The target is an ASCH domain-containing protein from Bifidobacterium: MTAKMRDEFAFLIRDGKKHYEIRAESLDGAQAIRYVSAIDGRELGMYRIGKASRRGRDDDDALICLAAISPDDFHDLFPRPEEGGPSILWVAEILEPITVEQLMEEKR

The starting design was a 76-residue minibinder: SREQERQRLALIAFFQENNEEIARRLREARARGELDDDFKESLARAVFAKNLAENGGDPGDERLLNLVRKVVEALA

In silico complex, binder last:
């Protein structure tokens, strides 16, 4: 799975400060995520992810803690449902960095 | 209230600054087969107590303790 991300959030992952991927788009069945810059599309890293789960958007304080981003950034990314935002979000743990070769070997 | 909102935001920031250590402790307990409800509750209370020591607040504030419990469960 390929996803756009703000550079600063990807740096939190690289630096071991962000451990969870949160998205409105389903992560169901995804085994890895490849981040590309939201600005210029360059590679920011590829990571194995854990089993995705759904959480209610109403648990926003807990989701903000997992996301390791500011409450304002979280609200900008994921508006409340009454503002047109999602009612649920997908959550998966971000694990070790991985390469395409490693992922292809595991598919065998 | 304004003070309650400030305390929520401070707790969130505290949790985010300690996120790596909390996640590590949960992973280690999981690897040892010791990740149960008692461990999660003990960890949640330790995190809550450390936040009170650094940021102040009401030790009996169940809303903040319940937030910590939710995050520990999500990280586990």
């Amino acid at each position: 799975m390929t996803a756009k991300m703000r550079d600063e959030f990807a740096f939190l992952i690289r630096d071991g400060k962000k451990h969870y991927e949160i998205r409105a788009e389903s992560l169901d069945g995804a085994q890895a995520i490849r981040y590309v810059s939201a600005i210029d599309g360059r590679e920011l890293g590829m990571y194995r992810i854990g089993k995705a789960s759904r959480r209610g958007r109403d648990d926003d304080d807990a989701l903000i803690c997992l996301a390791a981003i500011s409450p304002d950034d979280f609200h900008d990314l994921f508006p409340r449902p009454e503002e047109g935002g999602p009612s649920i979000l997908w959550v998966a743990e971000i694990l070790e960095p991985i390469t395409v070769e490693q992922l292809m070997e595991e598919k065998r | 209230s304004r003070e309650q909102e400030r305390q929520r935001l401070a707790l969130i920031a505290f949790f985010q600054e300690n996120n790596e250590e909390i996640a590590r402790r949960l992973r280690e307990a999981r690897a040892r087969g010791e990740l149960d409800d008692d461990f999660k509750e003990s960890l949640a209370r330790a995190v809550f107590a450390k936040n009170l020591a650094e940021n102040g607040g009401d030790p009996g504030d169940e809303r903040l303790l319940n937030l910590v419990r939710k995050v520990v469960e999500a990280l586990a």

The site centred on the target's helix from Asp61 to Leu66, with loop residues Asp59, Ala68 and Ile69 at its ends and strand residues Tyr20 and Arg55 nearby. The binder faced it with helix 1 (Arg8, Leu9, Ile12, Phe15, Gln16) and helix 3 (Leu67, Lys70, Val71, Ala74, Leu75). All structures and binding verdicts here are predictions from a modelled interface, not measurements.

The first candidate modified the binder through p.Gln16Val, and its predicted affinity fell. In helix 1, Gln16 had hydrogen-bonded to the backbone of target Ile64 and Ile69 while resting against Cys65 and Ala68. Valine has no polar side-chain group to make such bonds, which probably mattered, although the candidate could not be placed reliably on the target. The start remained the working design.

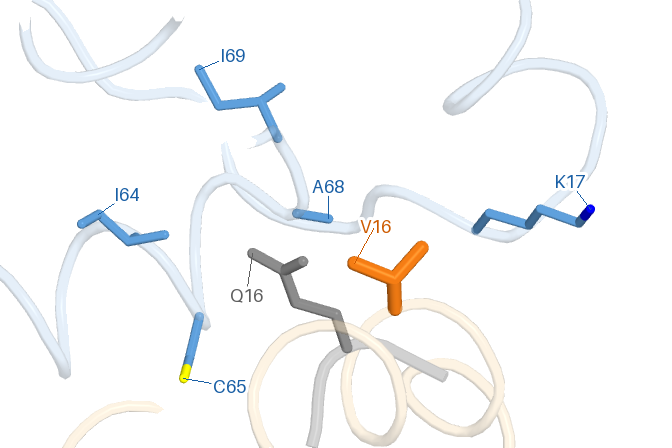
The p.Gln16Val replacement, with the old side chain in gray, the new one in orange, and target residues including Ile64, Cys65, Ala68 and Ile69 in blue. Dashes in these pictures mark polar contacts in a single prediction; the text goes by what most predictions agree on, which may be fewer bonds.

For p.Gln16Tyr with p.Leu67Asn, the computed call was weaker binding than the working design. Tyrosine put a bulky ring in place of the glutamine amide, and asparagine put a polar group where helix 3 had leaned on target Asp61. No trustworthy bound arrangement emerged, and the two effects could not be separated.

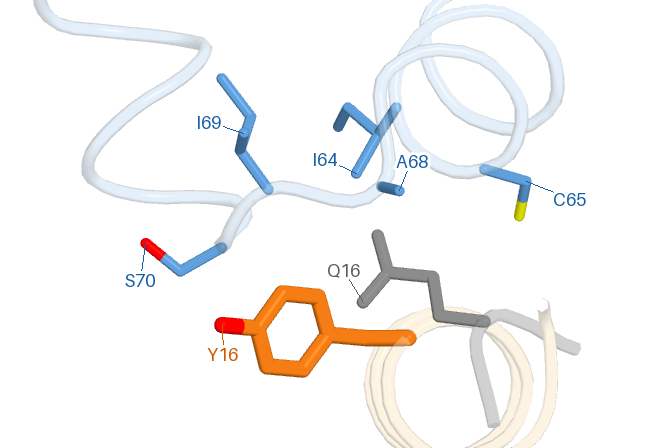
The p.Gln16Tyr replacement near target Ile64, Cys65, Ala68, Ile69 and Ser70.

The candidate combining p.Phe15Ile and p.Gln16Ala was expected to bind more weakly than the working design. Both original residues had touched target Cys65, but the new contacts were uncertain because the binder's position was unresolved. Alanine cannot reproduce glutamine's hydrogen bonds, a plausible cause, though isoleucine may have contributed too.

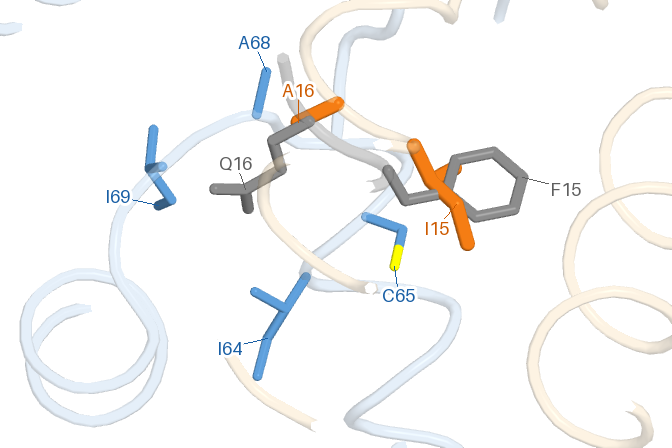
The p.Phe15Ile and p.Gln16Ala replacements with target Ile64, Cys65, Ala68 and Ile69.

The p.Leu75Ala variant was predicted to bind the target far better. Near the end of helix 3, Leu75 had lain against target Tyr20 and Leu66, with its backbone hydrogen-bonded to Tyr20. Alanine kept only the packing with Tyr20, so the contacts alone did not explain the gain. Perhaps a small side chain let the helix end settle more comfortably. This became the working design.

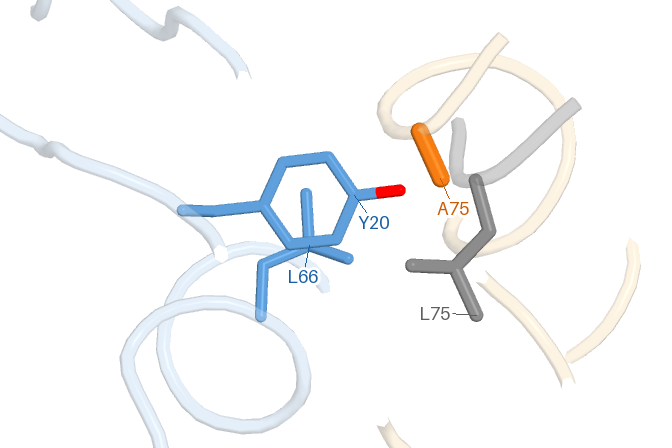
The p.Leu75Ala replacement beside target Tyr20 and Leu66.

With p.Val71Leu, affinity was estimated to be far lower than that of the working design. In helix 3, Val71 had fitted against target Ala62, Cys65 and Leu66, whereas leucine met Asp61, Ala62 and Cys65. Binder Ala23 left target Tyr20, binder Leu67 left target Ala62, and a backbone hydrogen bond to target Arg55 moved from binder Glu73 to Ala74. Such scattered changes suggested that the longer side chain had shifted the whole binder.

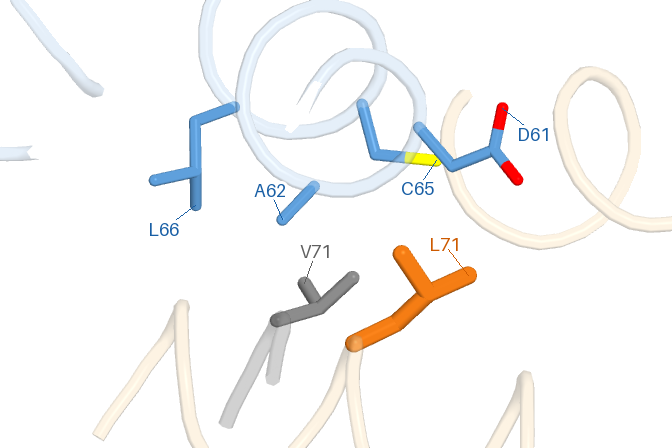
The p.Val71Leu replacement against target Asp61, Ala62, Cys65 and Leu66.

The binder was next altered through p.Arg69Lys, and its modelled affinity held steady. Neither side chain at this helix 3 position made a lasting contact with the target, and the positive charge was conserved. The working design kept arginine.

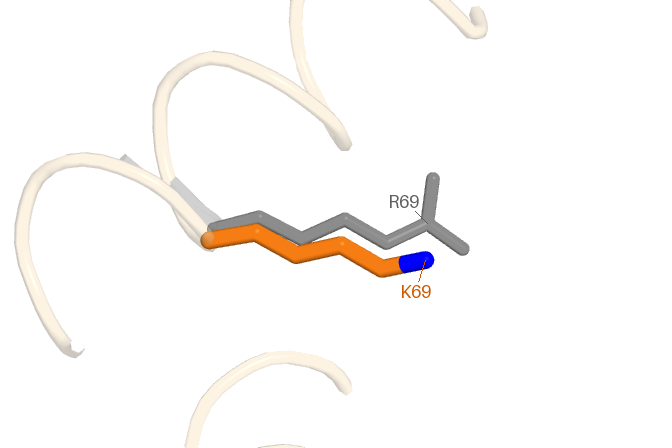
The p.Arg69Lys replacement, with no target residue near enough to be drawn.

For p.Phe15Leu, the prediction was improved binding relative to the working design. Leucine covered target Cys65 from helix 1, as phenylalanine had, while binder Val71 lost touch with target Leu66. No new contact accounted for the improvement, but a smaller aliphatic group may have fitted over the cysteine more easily than a rigid ring. Leu15 was carried forward alongside Ala75.

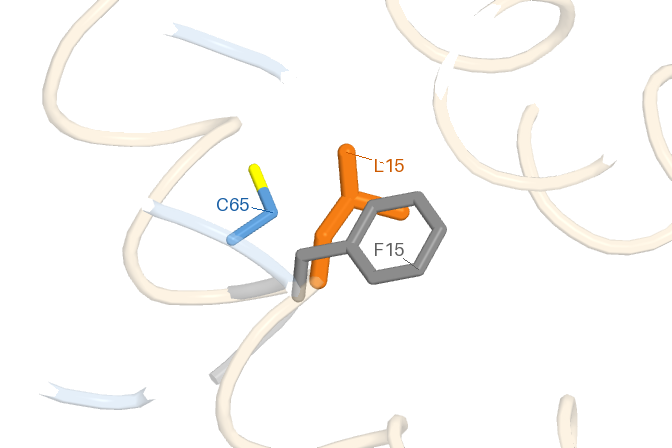
The p.Phe15Leu replacement next to target Cys65.

The p.Gln16Tyr and p.Asn19Gln candidate was expected to show much weaker binding than the working design. Binder Asn19 had hydrogen-bonded to the backbone of target Cys65 and Leu66. Glutamine preserved those bonds, reached the backbone of target His19 as well, and nestled against His19, Tyr20 and Leu66. A turn away on helix 1, however, Tyr16 touched only target Ala68, giving up the bonds to Ile64 and Ile69. That loss seemed the likelier cause, though neither replacement was tested alone.

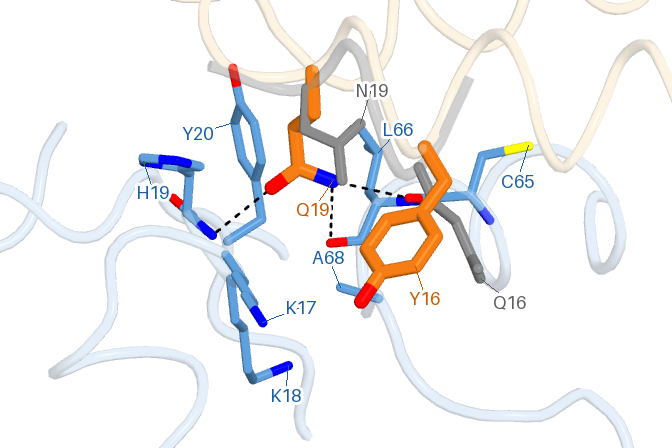
The p.Gln16Tyr and p.Asn19Gln replacements among target residues including His19, Tyr20, Cys65, Leu66 and Ala68.

The variant with p.Ala23Arg and p.Val71Met bound worse in the prediction. Binder Ala23 had simply touched target Tyr20, and arginine added packing and a hydrogen bond with target His19, plus a salt bridge to Glu93. Methionine kept target Cys65 but traded Ala62 for Leu66, and binder Asn19 lost its bond to that leucine's backbone. Given the earlier leucine result, extra length at position 71 may have outweighed the new polar contacts, which often yield little when exposed to water.

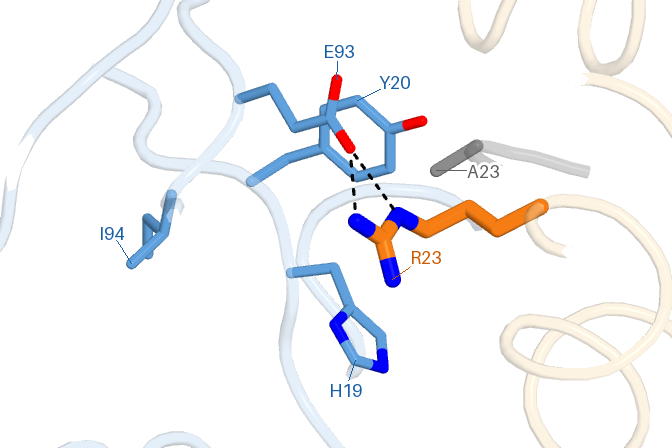
The p.Ala23Arg replacement with target His19, Tyr20, Glu93 and Ile94.

The affinity of the p.Ala75Met variant was estimated to be lower than that of the working design. Where alanine had touched only target Tyr20, methionine also reached Leu66 and made a backbone hydrogen bond to Tyr20, much like the original leucine. Meanwhile, binder Asn19 lost its bond to target Leu66, and binder Ala23 and Ala74 parted from target Tyr20 and Arg55, respectively. Bulk here appeared to gain local contact at its neighbours' expense.

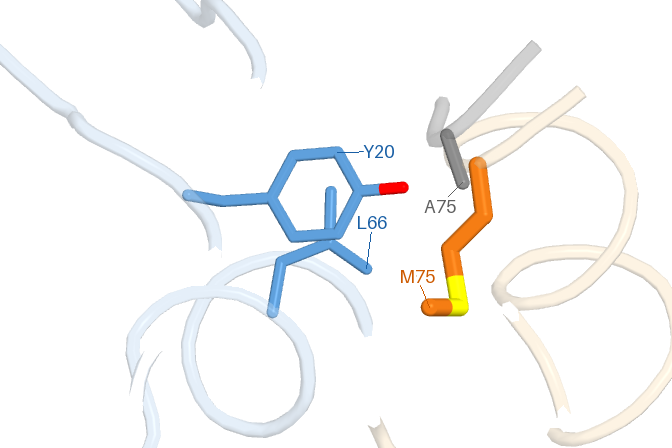
The p.Ala75Met replacement beside target Tyr20 and Leu66.

When the binder was changed through p.Ala75Val, its computed affinity dropped. Valine still met target Tyr20, but helix 1 lost the links from its Asn19, Ala23 and Arg27 to target Leu66, Tyr20 and Glu93, respectively. Even this modest enlargement may have held helix 1 away, and a beta-branched residue also suits a helix less well than alanine does.

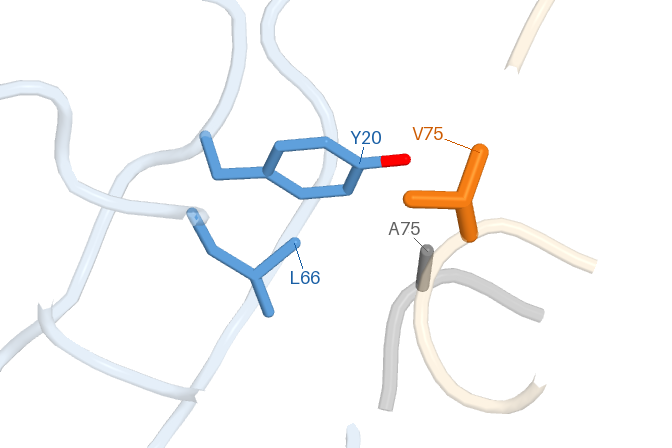
The p.Ala75Val replacement near target Tyr20 and Leu66.

For p.Leu15Met with p.Ala23Ile, the computed call was essentially unchanged binding. Methionine took over leucine's contact with target Cys65, and isoleucine touched target His19 as well as Tyr20, while binder Asn19 lost its bond to target Leu66. The replacements could have been individually neutral or could have cancelled out. Neither was kept.

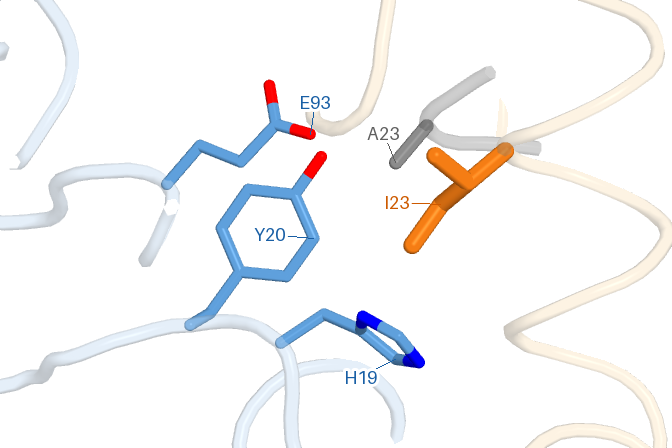
The p.Ala23Ile replacement with target His19, Tyr20 and Glu93.

The p.Gln16Phe variant was expected to bind far more weakly than the working design. No dependable docked structure was obtained, but a phenyl ring cannot supply glutamine's hydrogen bonds to the backbone of target Ile64 and Ile69. Candidates with small, branched and aromatic residues here had all fared poorly, which pointed to a need for the amide itself.

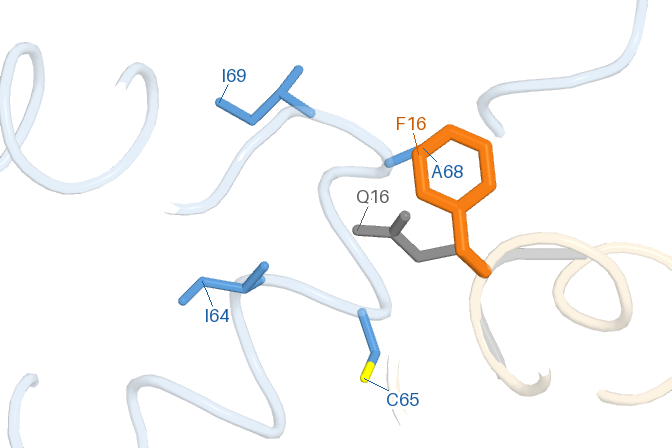
The p.Gln16Phe replacement facing target Ile64, Cys65, Ala68 and Ile69.

The p.Glu73Tyr variant was modelled as binding about as well as the working design. This helix 3 residue hydrogen-bonded to target Arg55 through its own backbone both before and after, which probably explained why such a different side chain mattered so little. Glu73 stayed.

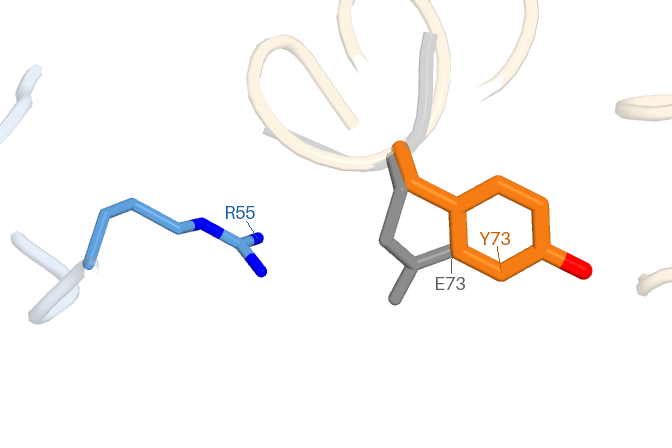
The p.Glu73Tyr replacement near target Arg55.

With p.Leu15Phe and p.Val71Phe together, estimated affinity was lower than that of the working design. Position 15 still covered target Cys65, and the ring at 71 added target Asp61 to valine's contacts with Ala62 and Cys65. Along helix 1, Asn19 lost its bond to target Leu66, Glu20 left target His19, and Ala23 moved from target Tyr20 to His19. The pair undid a favourable replacement and enlarged a seemingly tight position, so both may have contributed.

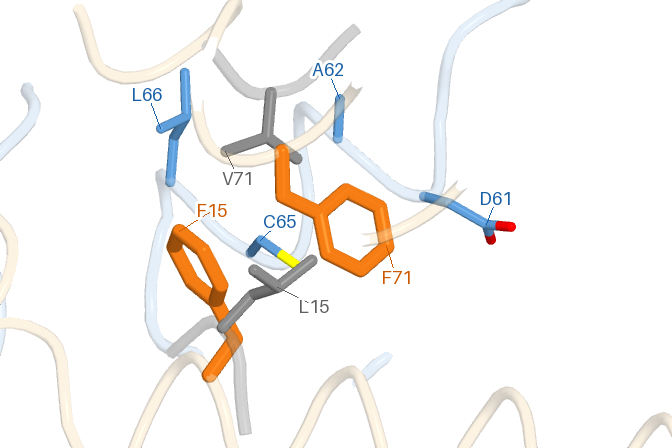
The p.Leu15Phe and p.Val71Phe replacements against target Asp61, Ala62, Cys65 and Leu66.

Through p.Glu20Gly and p.Ala74Met the binder was modified again, and its predicted affinity rose. In helix 1, Glu20 had rested on target His19, which glycine only grazed. In helix 3, Ala74 had reached only target Arg55, whereas methionine spread across Arg55, Ala62, Leu63 and Leu66. Binder Asn19 also gained packing with target Leu66, and the backbone of binder Ala75 bonded to target Tyr20. A flexible nonpolar chain filling that largely hydrophobic patch was an appealing explanation, but no candidate isolated it. Both replacements were kept.

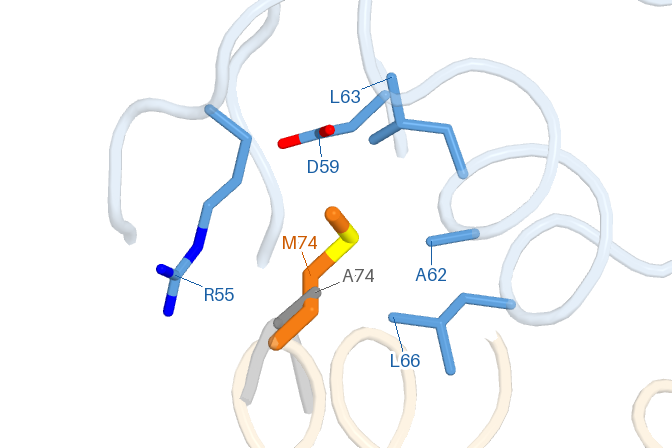
The p.Ala74Met replacement among target Arg55, Asp59, Ala62, Leu63 and Leu66.

The best design overall carried p.Phe15Leu, p.Glu20Gly, p.Ala74Met and p.Leu75Ala. It had a confidently modelled interface and was predicted to bind far better than the start.

Its sequence was: SREQERQRLALIAFLQENNGEIARRLREARARGELDDDFKESLARAVFAKNLAENGGDPGDERLLNLVRKVVEMAA

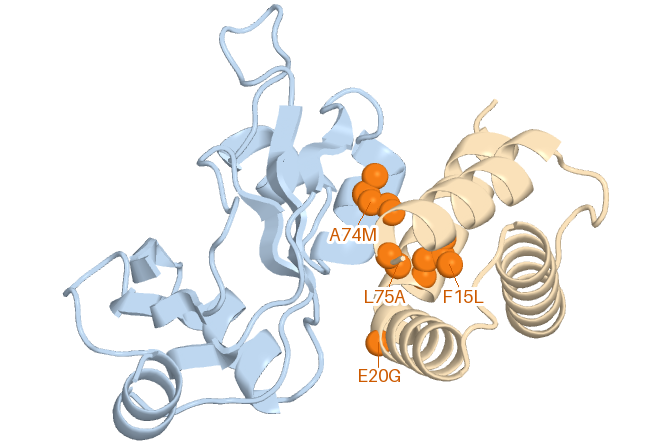
The whole final complex, with the target in pale blue, the binder in pale orange, and side chains that differ from the start as orange spheres.

For this target, the predictions favoured a compact nonpolar face, made of binder Ile12, Leu15, Leu67 and Val71, over target Asp61, Ala62 and Cys65. Beside it, the amides of binder Gln16 and Asn19 held the target's backbone where its helix ended. Binder Arg8, Arg27 and Lys70 paired with target Asp61, Glu93 and Asp59, respectively, though those charges were never varied.

The favoured binder choices were glutamine at 16, valine at 71, alanine at 75, leucine over phenylalanine at 15, and methionine at 74 together with glycine at 20. Positions 69 and 73 tolerated the changes tried. The predictions argued against giving up the amide at 16 or adding bulk at 71 or 75, even when the larger side chain touched more of the target.